Researcher: The target is a SprT-like domain-containing protein from Vibrio.

Target sequence: MDIELSYKAKQVMVDCISLAQQAFKRSFPIPSITFNVRGKAAGKAYLQLNQIRLNPILFRENPQAFLEEVIPHEVAHLITYQVYGRVRPHGKEWRGGMGT

Starting minibinder: MSKAELRRRILSTLENEFGKYIRERGVSVEEFADMVTAVVYKNRRESPQYIADMLQNAVERMIEKPEYISDFFDIAVIAMFAAYGLEDMQIEEY

In silico complex, binder last:
């Protein structure tokens, strides 16, 4: 994994967390981020682990799409989970949180 | 929880929820269950995040086709959470 891209991804994630902390007036734990997804998925958020895993091959092919969209999208899932938790045990997740 | 009970729970989830998927990709459900059980049990005093990292490493060693690794990792973590009666693991994919 390219060290520069890894650093940029972490910075975007931290910036998203900072914006969420301002918006919700509370602290959020900083997620862990790894670059070990393979195949067609760009990234995955593991809500109960507060963890994001990214596809480094796809990230390298289109860095701006990841920095501008994929990473903020995955962070938003983690924030939504931290704010609302699991609402329905066997159903569709509530769509909450903000595209901050 | 004993290693034997952990294995029983992991195997049950893998068979019932993912058995067809695993077999279609040429992987033995029992062999995969044994690997997941070994990793989880060896590291049972660690955080779930640490165990997940160890599972990722083990899946990477076991699964030859890179395009399958992410799904098998997800399956392993889902089985771990189910075995401990934890909230179902939620994975949001982009």
């Amino acid at each position: 994994m390219d060290i520069e891209l890894s650093y940029k991804a972490k910075q975007v994630m931290v910036d998203c967390i900072s914006l969420a902390q301002q918006a919700f007036k509370r602290s959020f734990p900083i997620p862990s981020i790894t670059f070990n997804v393979r195949g067609k998925a760009a990234g995955k958020a593991y809500l109960q682990l507060n963890q994001i895993r990214l596809n480094p091959i796809l990230f390298r092919e289109n860095p701006q799409a990841f920095l501008e969209e994929v990473i903020p999208h995955e962070v938003a899932h983690l924030i939504t989970y931290q704010v609302y938790g699991r609402v329905r045990p066997h159903g569709k997740e509530w769509r909450g949180g903000m595209g901050t | 929880m004993s290693k034997a009970e952990l294995r029983r729970r992991i195997l049950s989830t893998l068979e019932n929820e993912f058995g067809k998927y695993i077999r279609e990709r040429g992987v033995s459900v029992e062999e995969f269950a044994d690997m997941v059980t070994a990793v989880v049990y060896k590291n049972r005093r660690e955080s779930p995040q640490y165990i997940a990292d160890m599972l990722q490493n083990a899946v990477e060693r076991m699964i030859e086709k890179p395009e399958y690794i992410s799904d098998f990792f997800d399956i392993a973590v889902i089985a771990m959470f189910a075995a401990y009666g934890l909230e179902d693991m939620q994975i949001e994919e982009y």

Modeller: All structures and binding effects here are model predictions, so experiments might show otherwise.

Researcher: Does the binder's I91N mutant lose affinity?

Modeller: Yes, predicted affinity falls sharply. Ile91, on the binder's strand, rests against target Lys44 and Tyr46. With asparagine there is no reliable binding pose, suggesting that this spot needs a nonpolar side chain. The starting design remains our template, the best so far.

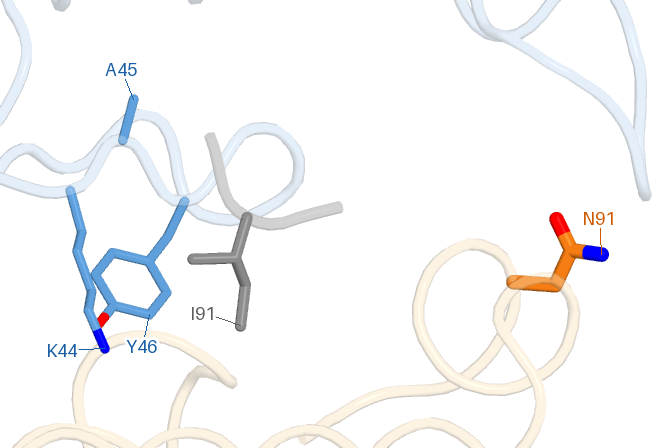
I91N overlaid on the template's pose, with the old side chain gray, the new one orange, and target Lys44, Ala45 and Tyr46 blue. Each close-up shows one of several predicted models, with close polar atoms joined by dashes; some don't hold up in repeat predictions, and the text doesn't count them.

Researcher: Do F73I, E92Y and Y94R make the binder stickier?

Modeller: No, less sticky in the prediction, with no dependable pose. In the template, Phe73 meets target Tyr46 and Arg53, Glu92 pairs backbones with target Ala45, and Tyr94 hydrogen-bonds to target Glu69. Any of the mutations could be responsible.

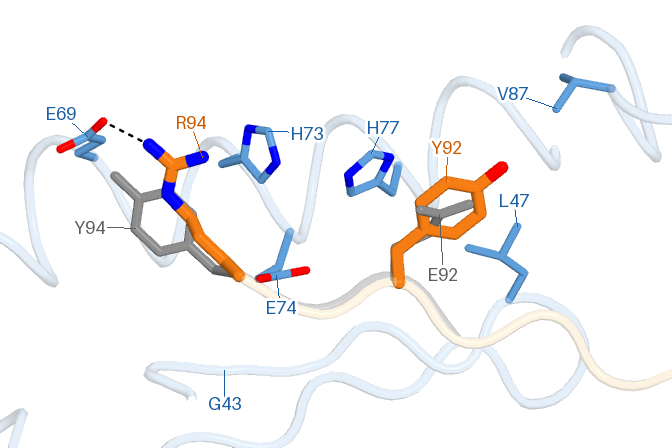
Y94R and E92Y with target Leu47, Glu69, His73 and His77.

Researcher: With F81H, does the binder become less sticky?

Modeller: Yes, it is predicted to. Phe81, on the binder's fourth helix, lies against target Gln48 and Leu49, while histidine keeps only Gln48. The smaller, more polar ring probably suits the leucine less well.

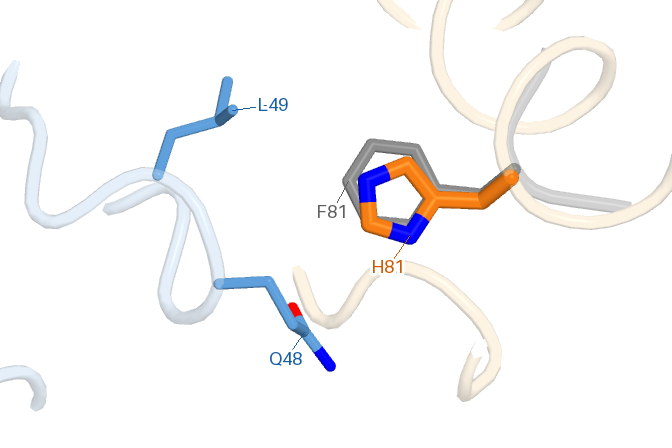
F81H with target Gln48 and Leu49.

Researcher: Hypothetically, would D53Q, Q56N and F73Q make binding worse or better?

Modeller: Far worse, as modelled, and no convincing complex forms. The mutations remove the charge and aromatic ring that engage target Arg53, and shorten the glutamine that hydrogen-bonds to it. Their effects cannot be separated.

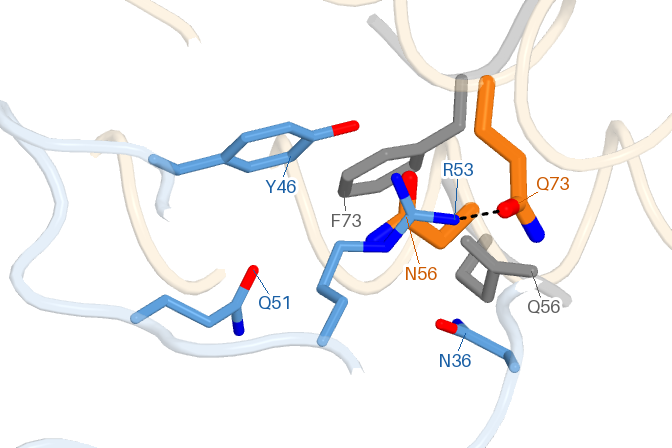
F73Q and Q56N with target Asn36, Tyr46 and Arg53.

Researcher: Would S70T outcompete the template?

Modeller: Yes, plausibly, by a large predicted margin. Ser70, on the binder's fourth helix, hydrogen-bonds to target Lys44. Threonine instead bonds to the backbone of target Arg38 and nestles against Val37 and Lys44. Its extra methyl group likely adds packing while the hydroxyl stays useful. Although binder Gln90 and Tyr94 shed some contacts, this becomes the template.

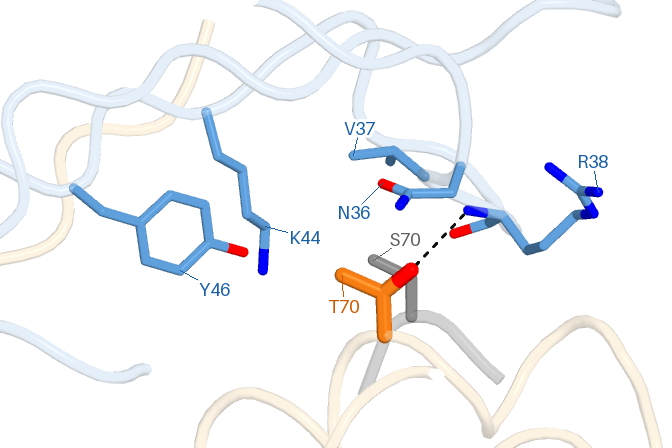
S70T with target Val37, Arg38 and Lys44.

Researcher: Quick sanity check on I91W: gain, loss, or wash?

Modeller: A large predicted loss. Tryptophan retains target Lys44 and Tyr46 and reaches Trp94, but binder Thr70 and Asp74 lose their packing against target Val37 and Tyr46, respectively. The bulky ring may unsettle its neighbours.

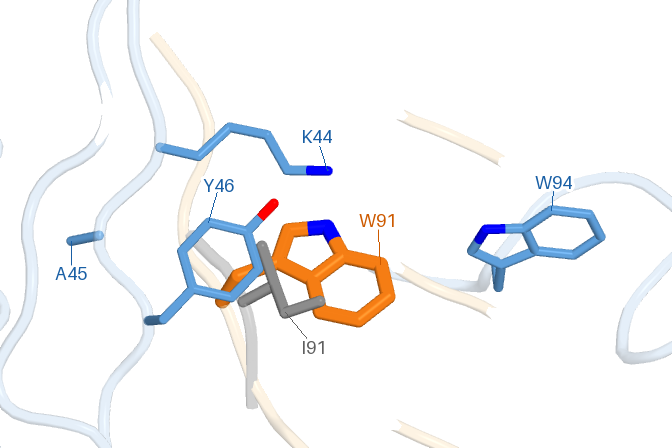
I91W with target Lys44, Tyr46 and Trp94.

Researcher: Does the mutant with F81Y, D88P and E92V lose affinity?

Modeller: No, it gains predicted affinity and becomes the template. Binder Tyr81 keeps target Gln48 and trades Leu49 for Trp94. Pro88 preserves the backbone bond to target Gln48 and may stiffen the binder's loop. Val92, a good strand former, keeps glutamate's contacts with target Ala45, Leu47 and His77. No single mutation can take the credit.

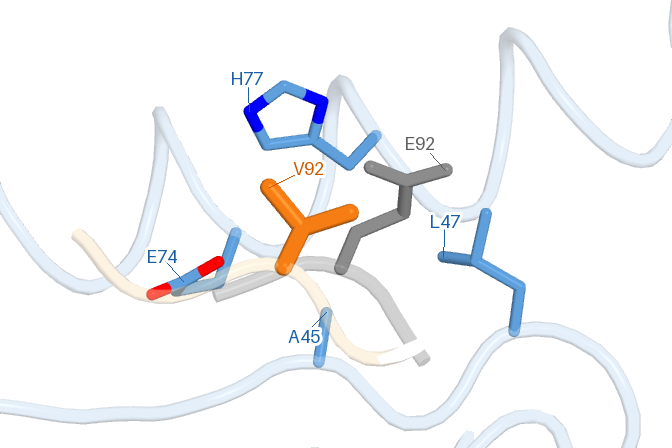
E92V with target Ala45, Leu47 and His77.

Researcher: Do F73N, D74A and G85K make the binder stickier?

Modeller: No, far less sticky by prediction, with no settled pose. The binder gives up the Phe73 ring, along with Asp74's salt bridge to target Lys44 and hydrogen bond to Tyr46. Its loop residue Gly85 only grazes target Lys92, though lysine there could also contribute.

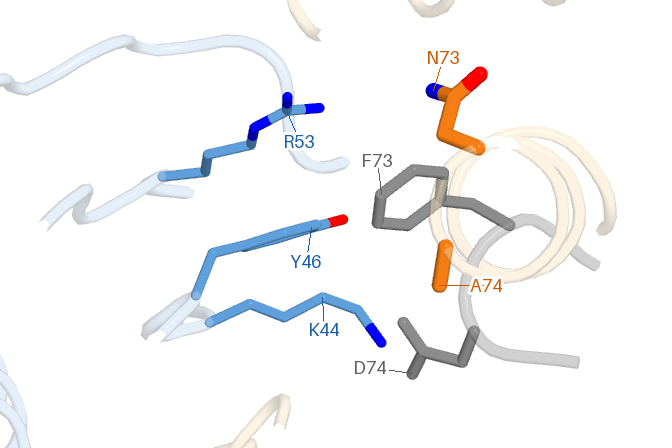
F73N and D74A with target Lys44, Tyr46 and Arg53.

Researcher: With E87Y, does the binder become less sticky?

Modeller: No, it is modelled as about equally sticky, so the template stays. This loop position swaps a hydrogen bond to the target's Tyr81 for one to its Arg88. Backbone pairing with target Lys92 survives, which may explain the tolerance.

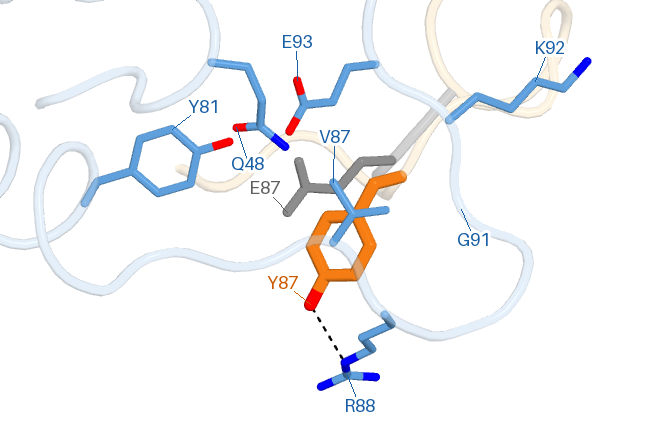
E87Y with target Tyr81, Arg88 and Lys92.

Researcher: Would V92L make binding worse or better?

Modeller: Worse, in the prediction. Leucine keeps valine's contacts with target Ala45, Leu47 and His77, but binder Glu87 lets go of target Gly91 and Lys92. The side chain's different shape may disturb the nearby loop.

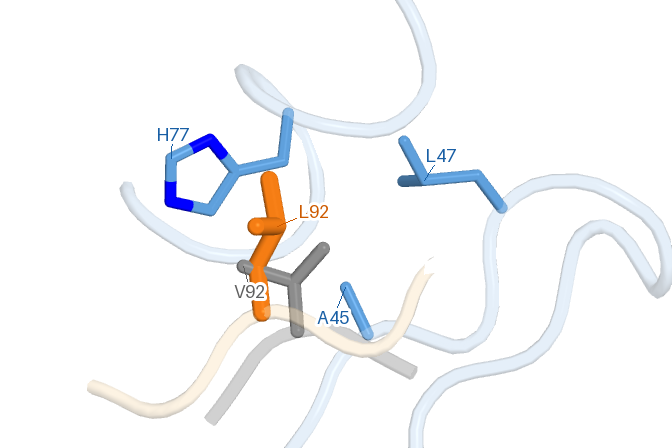
V92L with target Ala45, Leu47 and His77.

Researcher: Would a mutant with Y81R, P88R and E93Q outcompete the template?

Modeller: No, it is expected to lose heavily, and its placement is uncertain. In the template, Tyr81 and Pro88 engage target Gln48, while Glu93 lies against target Ala41 and Lys44. Lost ring packing, a looser loop or added positive charge could each matter.

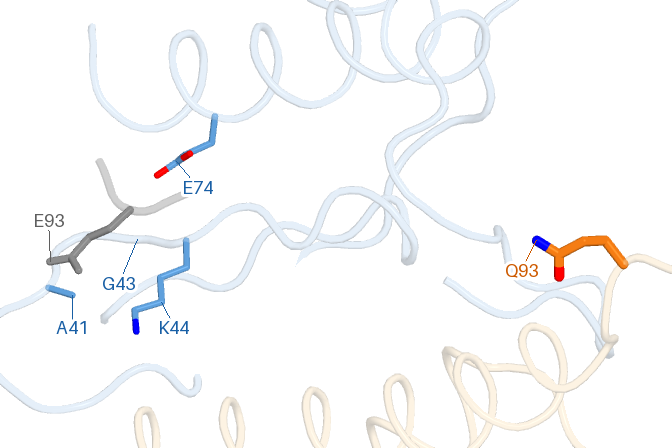
E93Q overlaid on the template's pose, with target Ala41 and Lys44.

Researcher: Quick check on Q49E, V77L and Y81F: gain, loss, or wash?

Modeller: A predicted wash, so none is carried forward. Binder Glu49 loses glutamine's hydrogen bond to the target's Leu49 backbone. Leu77 packs against target Tyr46 and Leu49, whereas valine only brushes the latter, and Phe81 moves from target Trp94 to Leu49. Gains and losses may cancel.

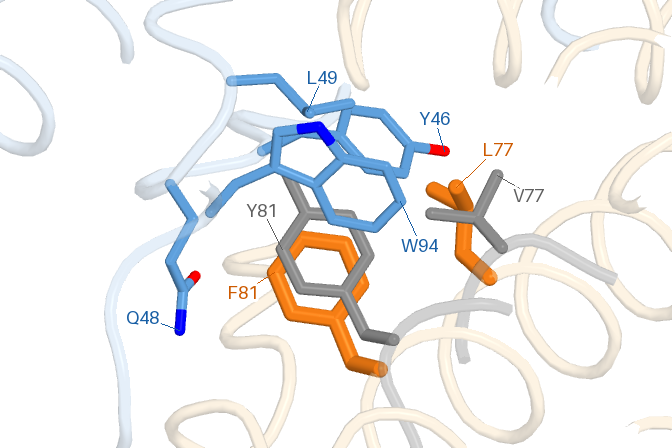
Y81F and V77L with target Tyr46, Leu49 and Trp94.

Researcher: Does F73D make the binder stickier?

Modeller: No, far less sticky as computed. Phenylalanine on the binder's fourth helix covers target Tyr46 and Arg53, whereas aspartate hardly reaches Asn36 and Arg53. The pose shifts, and binder Asp53 loses its salt bridge. Even beside an arginine, a broad ring seems more useful than a negative charge.

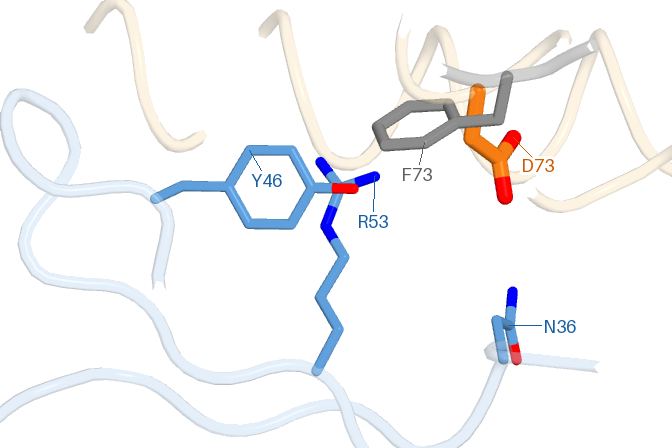
F73D with target Asn36, Tyr46 and Arg53.

Researcher: With D53T, does the binder become less sticky?

Modeller: No, predicted binding is about equal, and the template stays. Threonine, on the binder's third helix, loses the salt bridge to target Arg53 and finds no lasting partner. That bridge may be dispensable, or offset by a new one between binder Asp71 and target Lys44.

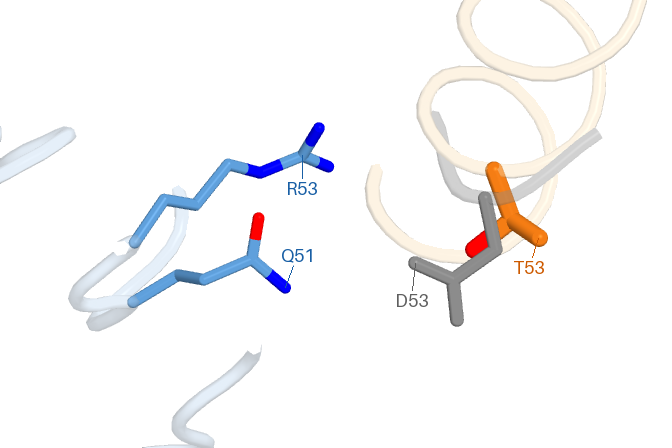
D53T with target Gln51 and Arg53.

Researcher: Hypothetically, would P88V make binding worse or better?

Modeller: Far worse, by prediction. The backbone bond to target Gln48 persists, but binder Tyr84 leaves target Trp94, and binder Glu87 leaves target Gly91 and Lys92. Proline's rigidity probably holds the loop in shape for those contacts.

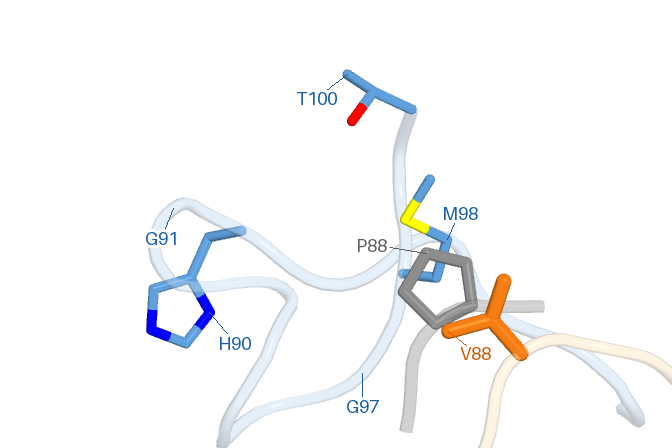
P88V with target His90, Gly91 and Met98.

Researcher: Would Q49Y outcompete the template?

Modeller: No, it is expected to lose by a wide margin. Gln49, on the binder's third helix, touches target Leu49 and hydrogen-bonds to its backbone, while tyrosine merely skims it. Binder Pro48, Tyr81 and Tyr84 also lose target Trp94, so the damage seems to extend beyond the missing bond.

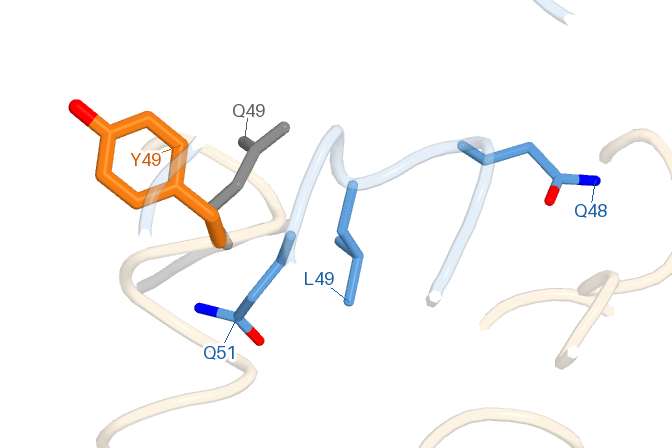
Q49Y with target Gln48, Leu49 and Gln51.

Researcher: Sanity check on F73L, E87R and V92I: gain, loss, or wash?

Modeller: A large computed loss. Binder Leu73 keeps target Arg53 but misses Tyr46, and binder Arg87 brings a like charge near target Arg86. Ile92 retains valine's contacts. Lost packing and repulsion are plausible causes, though neither is isolated.

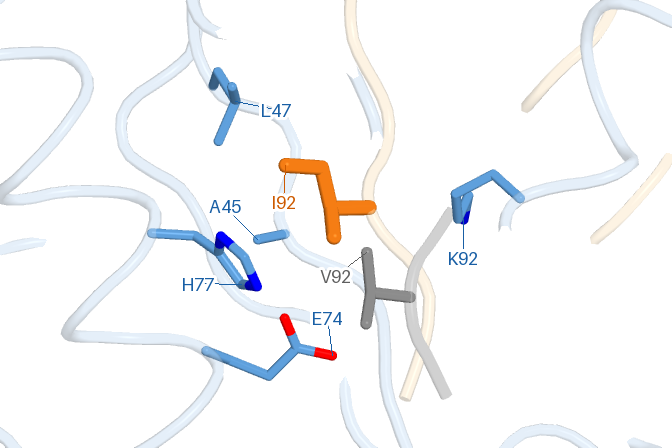
V92I with target Ala45, Leu47 and His77.

Researcher: Does the I91Y mutant lose affinity?

Modeller: Yes, much predicted affinity is lost. Tyrosine still meets target Lys44 and Tyr46, and contacts form elsewhere with target Met98. However, binder Thr70, Tyr84 and Glu87 lose target Val37, Trp94 and Tyr81, respectively. As with tryptophan, the ring may be too bulky.

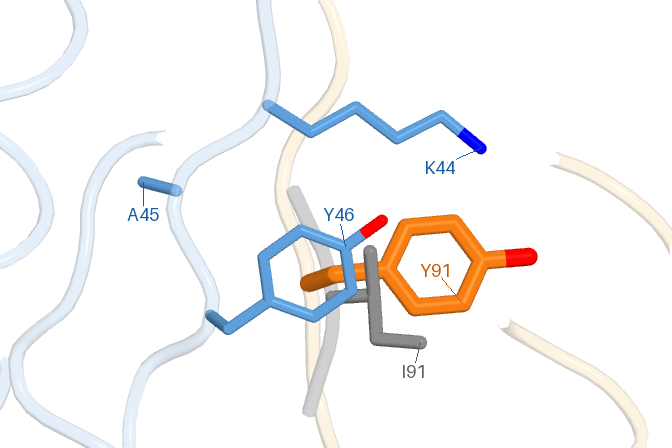
I91Y with target Lys44, Ala45 and Tyr46.

Researcher: Do D53Y, G85L and E87L make the binder stickier?

Modeller: No, far less sticky in the model, with no trustworthy pose. The mutations remove the acidic groups that bond to target Arg53 and Tyr81, and replace a flexible loop glycine. Since binder positions 53 and 87 each tolerate another substitution, G85L is a suspect, but it is never tested alone.

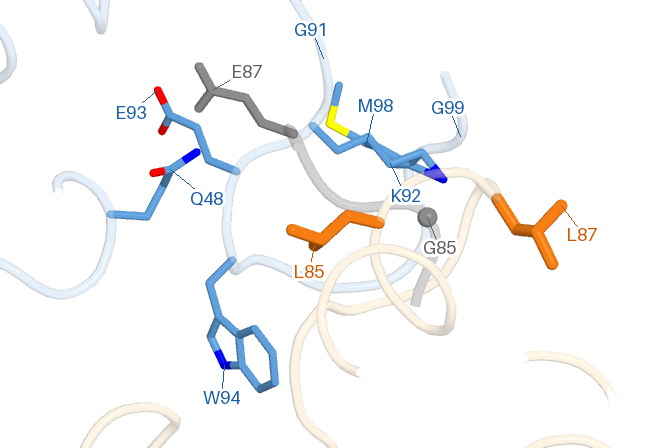
E87L and G85L overlaid on the template's pose, with target Gly91, Lys92 and Trp94.

Researcher: Which design is best overall?

Modeller: The template carrying S70T, F81Y, D88P and E92V. It has a confidently modelled interface and is predicted to bind far better than the start.

Its sequence: MSKAELRRRILSTLENEFGKYIRERGVSVEEFADMVTAVVYKNRRESPQYIADMLQNAVERMIEKPEYITDFFDIAVIAMYAAYGLEPMQIVEY

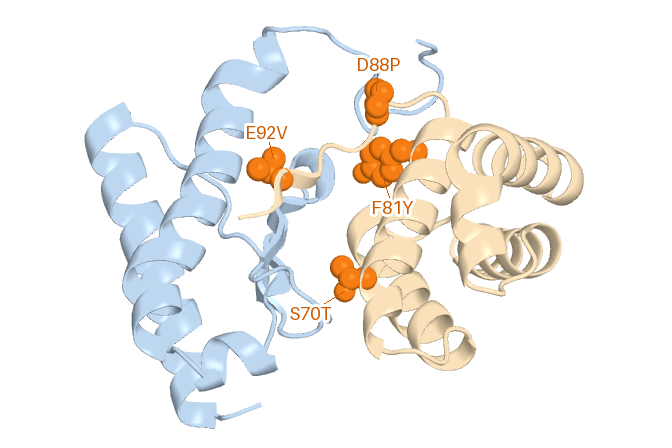
The final complex, with the target pale blue, the binder pale orange, and side chains that differ from the start as orange spheres.

Researcher: What does this target want from a binder?

Modeller: The predictions favor a binder segment, Gln90 to Tyr94, that pairs backbones with target Gly43, Ala45 and Leu47. It does best with compact, branched, nonpolar side chains: isoleucine at 91, and valine over leucine at 92.

On the binder's fourth helix, they favor threonine at 70 beside target Val37 and Arg38, phenylalanine at 73 against target Tyr46 and Arg53, and tyrosine or phenylalanine at 81. Binder Asp74 pairs with target Lys44, though its own contribution is not isolated. Proline at binder position 88 appears to support contacts around target Lys92 and Trp94, while positions 53 and 87 allow some variation.

In the binder, the predictions argue against asparagine or large rings at 91, aspartate at 73, histidine at 81, valine at 88 and tyrosine at 49. Several of these keep their own contacts while their neighbours lose theirs, so the favored side chain is one that suits the surrounding interface too.